Side-chain edits in a minibinder against a YadA-like membrane anchor protein

The target was a trimeric autotransporter adhesin YadA-like C-terminal membrane anchor domain-containing protein from Negativicutes.

Target sequence: MDNQVASNSSNITNLNGRVNNLDSKVNKVGAGAAALAALHPLDFDPEDKWDFAVGYGNYRDANSVAVGAFYRPDDDTMFSVGTNFGNGENMINAGVSFKFGPKGKSQVRPGSTQEITELRATVARQDDQLKKQDSEIKELKAMVQQLMAKQDKQATTK

Starting binder sequence: SAEAALEVIKRQYEVMAELGDLELYESDNYLVARAGNKYLAVKIRDGELFVPKTTSEDEVREFLNN

The two are predicted to dock like this:
């Protein structure tokens, strides 16, 4: 009876320590996510397709810094990556963003020959964008796999 | 560790450099990425990673020497 009480007390102390460790990791992950969320590109410039960004995040008692890069091959497409550091819980992200549909505003009357021409051009652009997006998704998958393989290899050496 | 984080950043930027014109300058304790006249530098100092707020070549060179 006294041995069970001592064993239970030891188990409770161990579990409390593990809960505190988990709480600390949650705070650090939260700070990293906030830092990564602060990374934004500037306005598109066709002569300057790269953007670099630095972000800072805080969550409860944890802090993190993030760095990222954005590449915009054109006005409608953006590739992004980011990594946070500074608190021991390192994360990465990667993404691609697209614009859909026609650009700008049009003052074309419904049912006109001009409207039919614009609709056909829009459909052709959307089809081309879908094909381009499929290719870019495959490229992004390869990039994420390469990043994760490098990160896993680094993690297993520790 | 700061070294491990720097290696992750290096690999990430190497992958991104395949997409477009991005120049990378790497050493054991820093990474510099250049896009035209813009720079991002990350350096280990006293066991921690630092990022300066600079985009000029001269400011990056000074940062790397400190």
């Amino acid at each position: 009876m006294d041995n069970q009480v001592a064993s239970n007390s030891s188990n409770i102390t161990n579990l409390n320590g593990r809960v505190n460790n988990l709480d600390s990791k949650v705070n650090k992950v939260g700070a990293g996510a906030a830092a990564l969320a602060a990374l934004h590109p500037l306005d598109f410039d066709p002569e300057d397709k790269w953007d670099f960004a630095v972000g800072y995040g805080n969550y409860r008692d944890a802090n993190s810094v993030a760095v990222g890069a954005f590449y915009r091959p054109d006005d409608d497409t953006m590739f992004s990556v980011g990594t946070n550091f500074g608190n021991g819980e390192n994360m990465i992200n990667a993404g691609v963003s697209f614009k859909f549909g026609p650009k700008g505003k049009s003052q074309v009357r419904p049912g006109s020959t001009q409207e039919i021409t614009e609709l056909r051009a829009t459909v052709a652009r959307q089809d081309d964008q879908l094909k381009k997006q499929d290719s870019e998704i495959k490229e992004l998958k390869a990039m994420v796999q390469q990043l994760m393989a490098k990160q896993d290899k680094q993690a297993t050496t520790k | 560790s700061a070294e491990a984080a720097l290696e992750v950043i290096k690999r990430q930027y190497e992958v991104m450099a395949e997409l477009g014109d991005l120049e990378l300058y790497e050493s054991d304790n820093y990474l510099v990425a250049r896009a035209g006249n813009k720079y991002l530098a990350v350096k280990i100092r006293d066991g921690e990673l630092f990022v300066p707020k600079t985009t000029s070549e001269d400011e990056v060179r000074e940062f790397l020497n400190n």

All structures and binding effects described here were inferred by computation, not observed.

The first design changed the binder's first helix: Ala5 to Gln, Ile9 to Leu and Leu19 to Pro. Ala5 had grazed target Phe85 and Asn90, and Ile9 had rested on Val67, Thr83 and Phe85. Leu19 had lain against target Tyr71, Phe79 and Glu139, its backbone hydrogen-bonded to Tyr71. The calculation disfavored the combination and gave no reliable pose. Proline may have distorted the helix, although its effect was not isolated. The starting design remained the template, the best design so far and the basis for further edits.

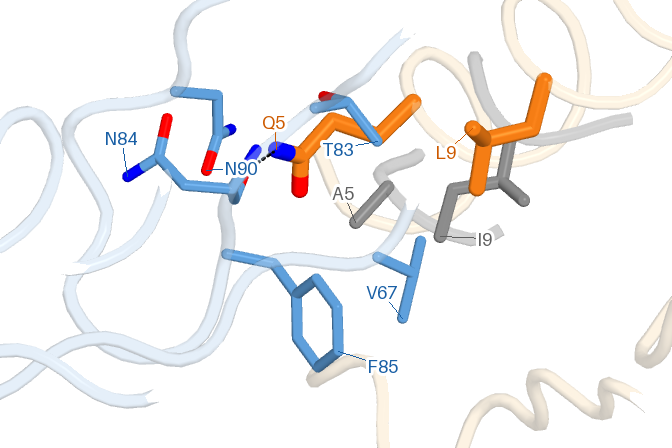
Ile9 to Leu and Ala5 to Gln, with old side chains in gray, new ones in orange, and target residues including Val67, Thr83, Phe85 and Asn90 in blue. Here and below, any dashes link polar atoms that lie close in one sampled model; the text follows the consensus of the predictions, so the two can differ.

The next design changed only Leu19 to Ser, at the contact with target Tyr71 and Phe79. It was expected to be a weaker binder and could not be placed with confidence. A small polar side chain probably covered these aromatic rings less well than leucine.

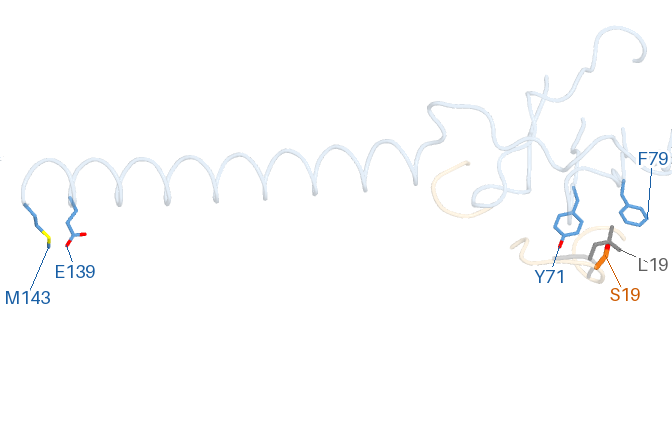
Leu19 to Ser, with target Tyr71, Phe79, Glu139 and Met143.

Gln12 to Arg was paired with Leu19 to Met. From the binder's helix, Gln12 had touched target Val81, Gly82 and Leu147 and hydrogen-bonded to Thr83 and the Gly82 backbone. The pair underperformed the template in silico, leaving the pose uncertain. Arginine may have been too long for glutamine's hydrogen bonds, or flexible methionine a poorer match for the rings.

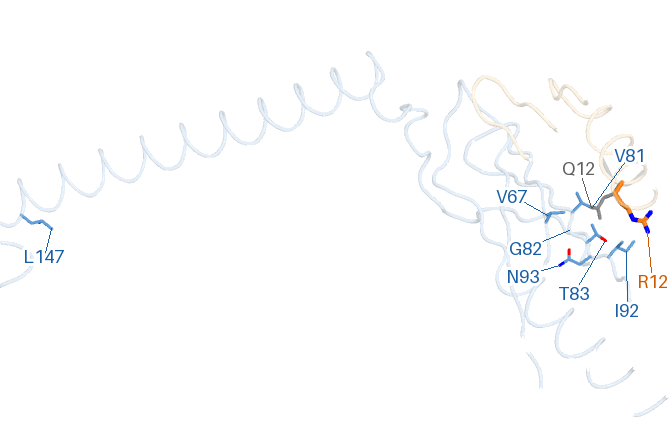
Gln12 to Arg, with target residues including Val81, Gly82, Thr83 and Leu147.

Another design combined Glu7 to Leu in the helix, Asp21 to Ser in the following loop and Val51 to Ser in the fourth strand. Glu7 had brushed target Gln154, the Asp21 backbone had hydrogen-bonded to Trp50, and Val51 had sat against Val54 and Phe85. The predicted effect was negative, and no dependable complex emerged. Loss of valine's nonpolar contact was one plausible cause among the three edits.

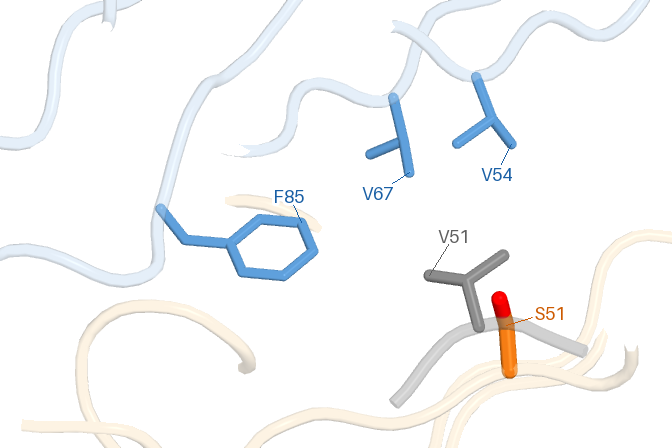
Val51 to Ser, laid onto the template's pose, with target Val54, Val67 and Phe85.

Gln12 to Tyr, Glu14 to Tyr and Tyr39 to Trp came together. Gln12 had hydrogen-bonded to target Gly82 and Thr83, its helix neighbor Glu14 had formed a salt bridge with Lys150, and Tyr39 in the third strand had skimmed Phe52. These edits were expected to hurt, and the binding geometry was unresolved. Larger aromatic groups may have sacrificed polar pairings without finding room to pack.

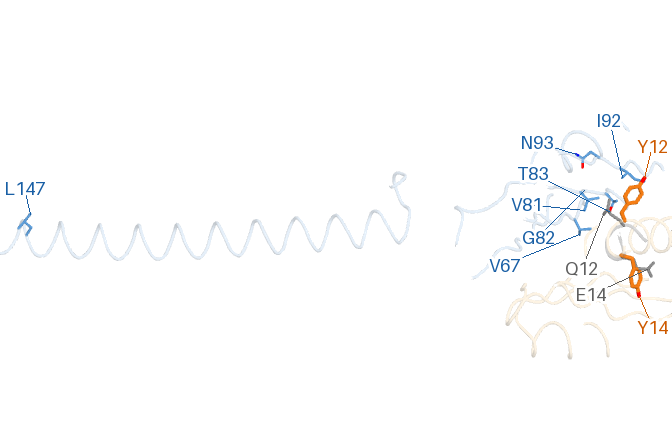
Gln12 to Tyr and Glu14 to Tyr, with target residues including Val81, Gly82, Thr83 and Leu147.

Glu18 to Leu and Leu19 to Ala altered adjacent helix positions, the first marginally touching target Gln146 and the second covering Tyr71 and Phe79. This design was disfavored by the calculation and lacked a trustworthy pose. Alanine, like serine, probably left the rings poorly covered. Every replacement of Leu19 had fared worse, though only serine was tested alone.

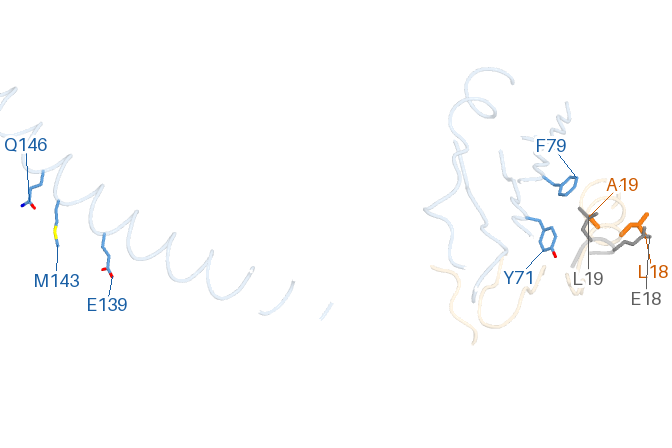
Leu19 to Ala and Glu18 to Leu, with target residues including Tyr71, Phe79 and Gln146.

Lys53 to Leu changed a residue in the binder's fourth strand that had made no steady contact with the target. The design outperformed the template in silico and replaced it. Leu53 settled against target Val54, suggesting that it extended the hydrophobic interface. Three contacts disappeared without cancelling the gain: binder Arg11 with target Lys150, Gln12 with Leu147, and Tyr13 with Phe52.

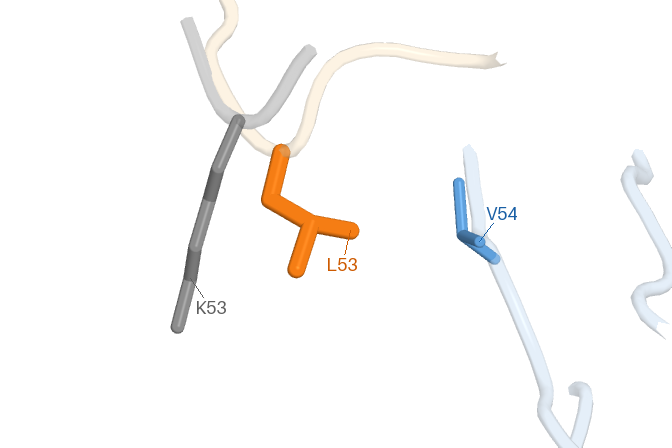
Lys53 to Leu, with target Val54.

On this template, Ala33 to Thr enlarged a second-strand residue that had nestled against target Phe52. A weaker binder was expected. Threonine only grazed the ring, so its branched, partly polar side chain apparently fitted less well than a methyl group.

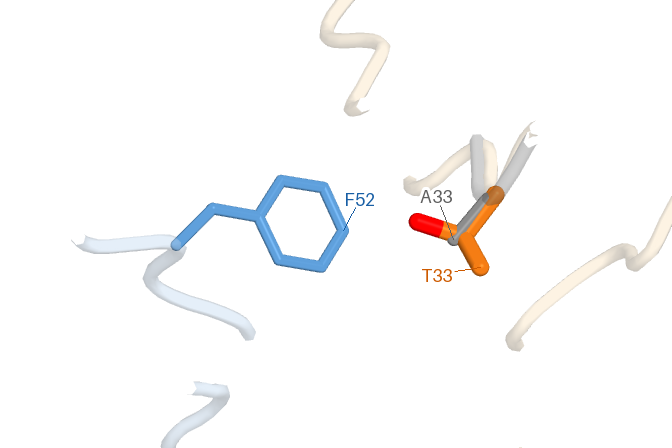
Ala33 to Thr, with target Phe52.

In the same strand, Ala35 to Val altered a contact with target Trp50 and Phe52. The calculation strongly disfavored it and could not position the binder reliably. Two extra methyl groups probably crowded a site where alanine had let the strand approach both rings.

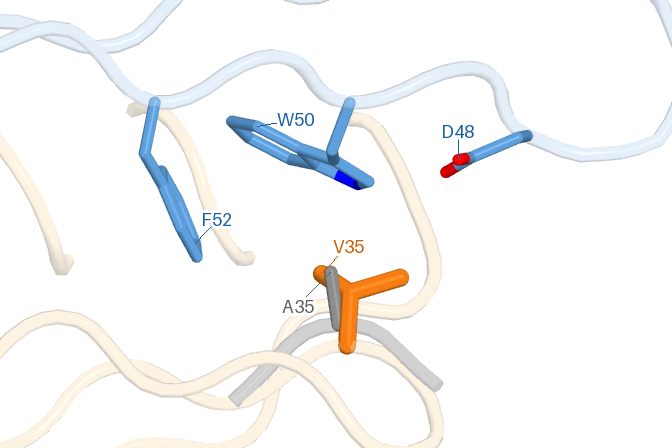
Ala35 to Val, with target Asp48, Trp50 and Phe52.

Gly20 to Met added a side chain in the loop after the binder's helix, where glycine had lightly touched target Trp50 and Tyr71. The predicted effect was strongly negative. No credible pose was available to explain it, but the turn may have needed backbone angles that glycine adopts most easily.

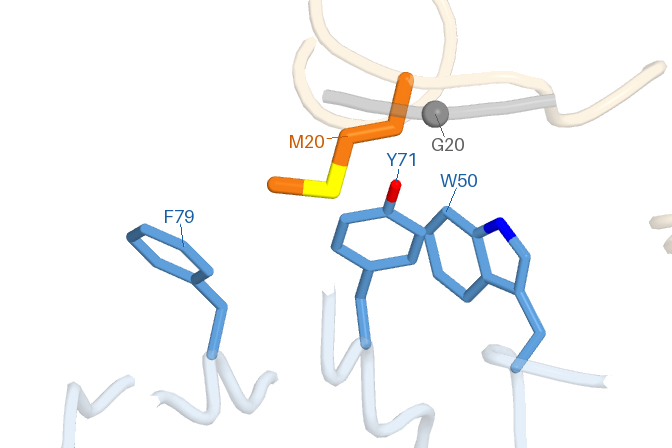
Gly20 to Met, with target Trp50, Tyr71 and Phe79.

The next design joined Tyr13 to Phe in the helix with Tyr39 to Phe and Val42 to Leu in the third strand. Tyr13 had contacted target Ala69 and hydrogen-bonded to the Gly68 backbone, while Tyr39 and Val42 had just reached Phe52 and Val67, respectively. The calculation favored the set, and all three edits entered the template. Phe13 gave up the hydrogen bond but lay against target Phe52 and Ala69, Leu42 engaged Val67 and Phe85, and Phe39 stayed peripheral. Binder Gln12 also gained contact with target Ile92, and Met16 with Phe70 and Ser80. Fuller nonpolar packing was the likely benefit, though no single edit could be credited.

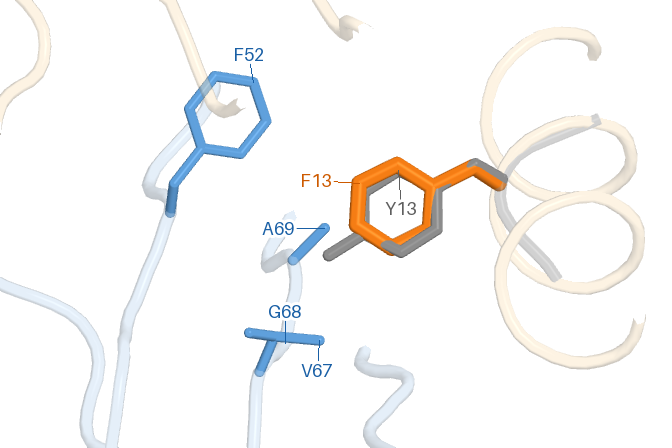
Tyr13 to Phe, with target Phe52, Val67, Gly68 and Ala69.

Leu42 to Phe then enlarged the binder residue that had just engaged target Val67 and Phe85. It underperformed badly in silico, with no well-defined complex. Since valine and leucine had both been accommodated, the rigid ring probably exceeded the available space.

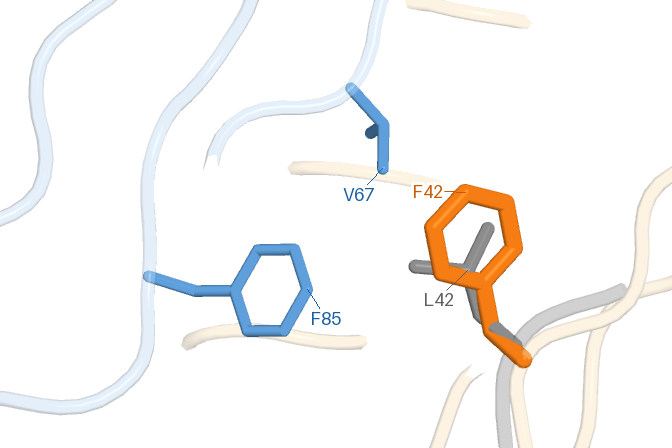
Leu42 to Phe, with target Val67 and Phe85.

Met16 to Asp replaced a helix residue surrounded by target Trp50, Phe70, Phe79, Ser80 and Val81. The design was expected to be a much weaker binder, and its placement was uncertain. A short carboxylate would presumably leave this largely nonpolar site unfilled and be costly to strip of water.

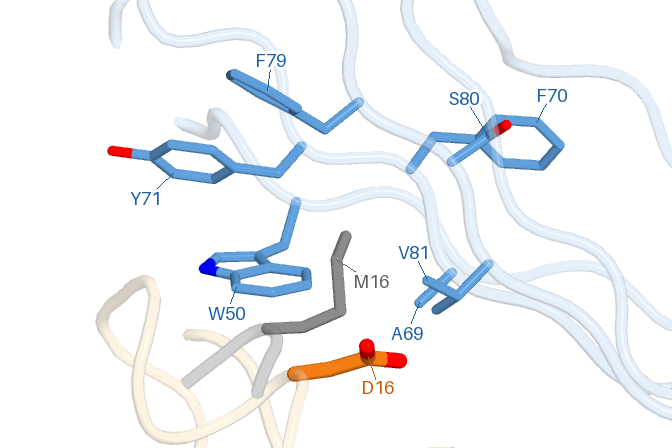
Met16 to Asp, with target residues including Trp50, Phe70, Phe79 and Val81.

Asp21 to Ile revisited the binder loop residue whose backbone had hydrogen-bonded to target Trp50. This edit was expected to hurt greatly and yielded no reliable pose. The backbone contact alone did not explain the loss. Aspartate may have supported the loop's shape, which would also fit the earlier design containing serine here.

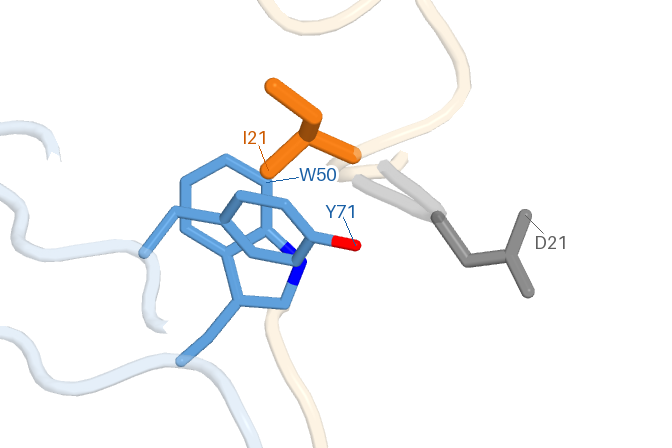
Asp21 to Ile, laid onto the template's pose, with target Trp50 and Tyr71.

Leu49 to Lys altered a fourth-strand residue that had leaned on target Phe85. It was heavily disfavored by the calculation, and new contacts could not be assigned. The charge likely disturbed the nonpolar cluster that binder Ile9, Leu42, Leu49 and Val51 had formed around that ring.

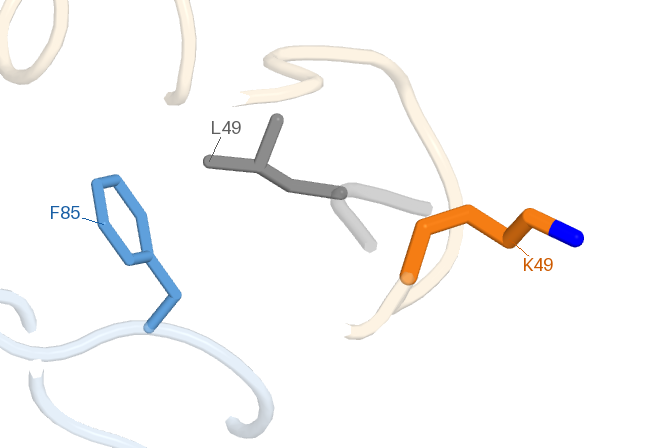
Leu49 to Lys, with target Phe85.

Leu40 to Ser shortened a third-strand side chain lying against target Phe52. The predicted effect was large and negative. Serine still contacted the ring, but binder Gln12 lost hydrogen bonds to target Thr83 and the Asn93 backbone, and Met16 lost contact with Phe70. Leucine's bulk may therefore have helped to seat the helix as well.

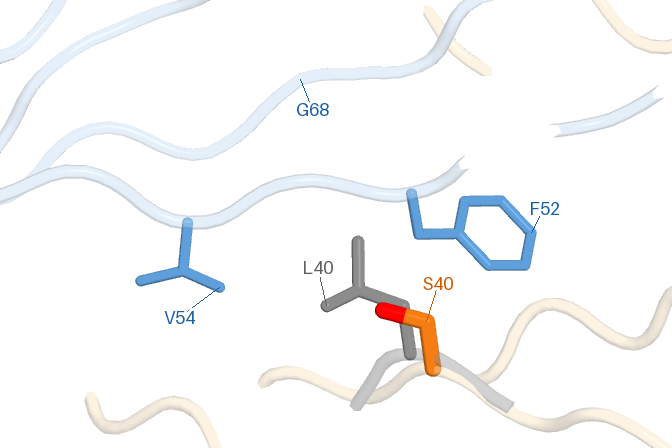
Leu40 to Ser, with target Phe52, Val54 and Gly68.

Leu22 to Asp changed a loop residue that had rested on target Trp50 and Phe52. A far weaker binder was expected, and no convincing pose was found. As at binder position 16, a carboxylate was probably a poor substitute for a nonpolar group against aromatic rings.

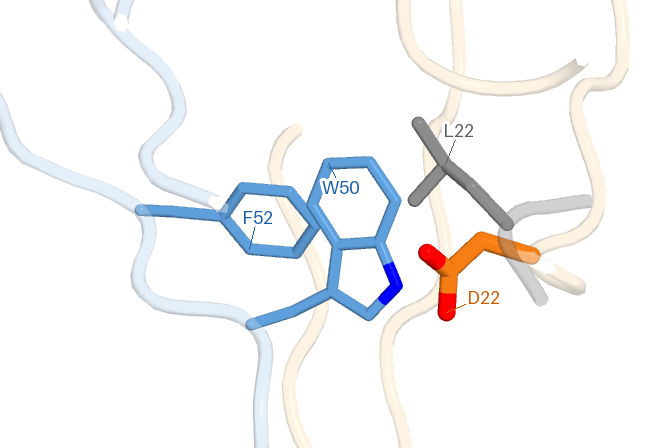
Leu22 to Asp, laid onto the template's pose, with target Trp50 and Phe52.

Ser1 to Pro, at the binder's amino terminus, accompanied Pro52 to Glu in its fourth strand. Ser1 had brushed target Asn90, and Pro52 had lacked a steady partner. The predicted effect was positive, and both edits were kept. Neither position changed its own contacts, but binder Lys38 and Leu53 gained contact with target Phe52, while Leu42 lost Val67. Removing proline may have let the strand settle, although the contacts gave no direct explanation and the edits were not separated.

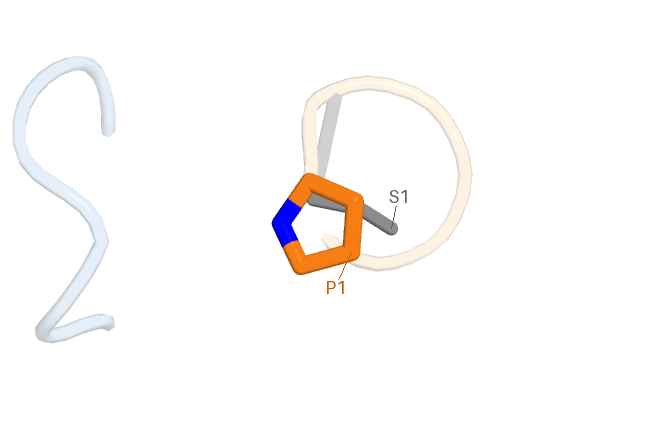
Ser1 to Pro, with the old binder laid onto the new pose and no target residue near enough to draw.

This design was the best overall and was expected to be a much stronger binder than the start. It carried Ser1 to Pro, Tyr13 to Phe, Tyr39 to Phe, Val42 to Leu, Pro52 to Glu and Lys53 to Leu.

Final binder sequence: PAEAALEVIKRQFEVMAELGDLELYESDNYLVARAGNKFLALKIRDGELFVELTTSEDEVREFLNN

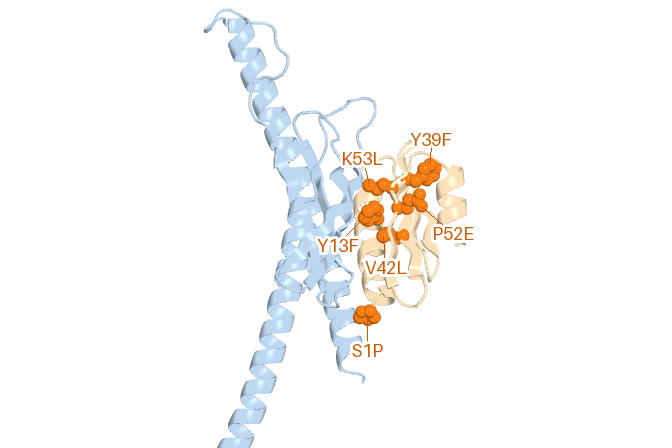
The final complex, with the target in pale blue, the binder in pale orange and side chains that differ from the start as orange spheres.

The predictions favored a binder that covered the target's strands with closely fitted nonpolar side chains. Binder Phe13, Met16, Leu19, Leu22 and Leu40 covered the aromatic surface of target Trp50, Phe52, Tyr71 and Phe79. Binder Ile9, Leu42, Leu49 and Val51 gathered around target Phe85, and Leu53, the only gain traced to a single edit, extended the packing at target Val54. The retained polar contacts ran from binder Gln12 to target Gly82, Thr83 and Asn93, from the Asp21 backbone to Trp50, and from Lys38 through salt bridges to target Asp48 and Asp51.

Size mattered alongside hydrophobicity. The calculations preferred alanine at binder positions 33 and 35, leucine over phenylalanine at 42, and an unchanged Gly20 and Asp21 in the loop. They argued against adding bulk at those sites, introducing charge at 16, 22 or 49, and trading leucine for a small polar residue at 19 or 40.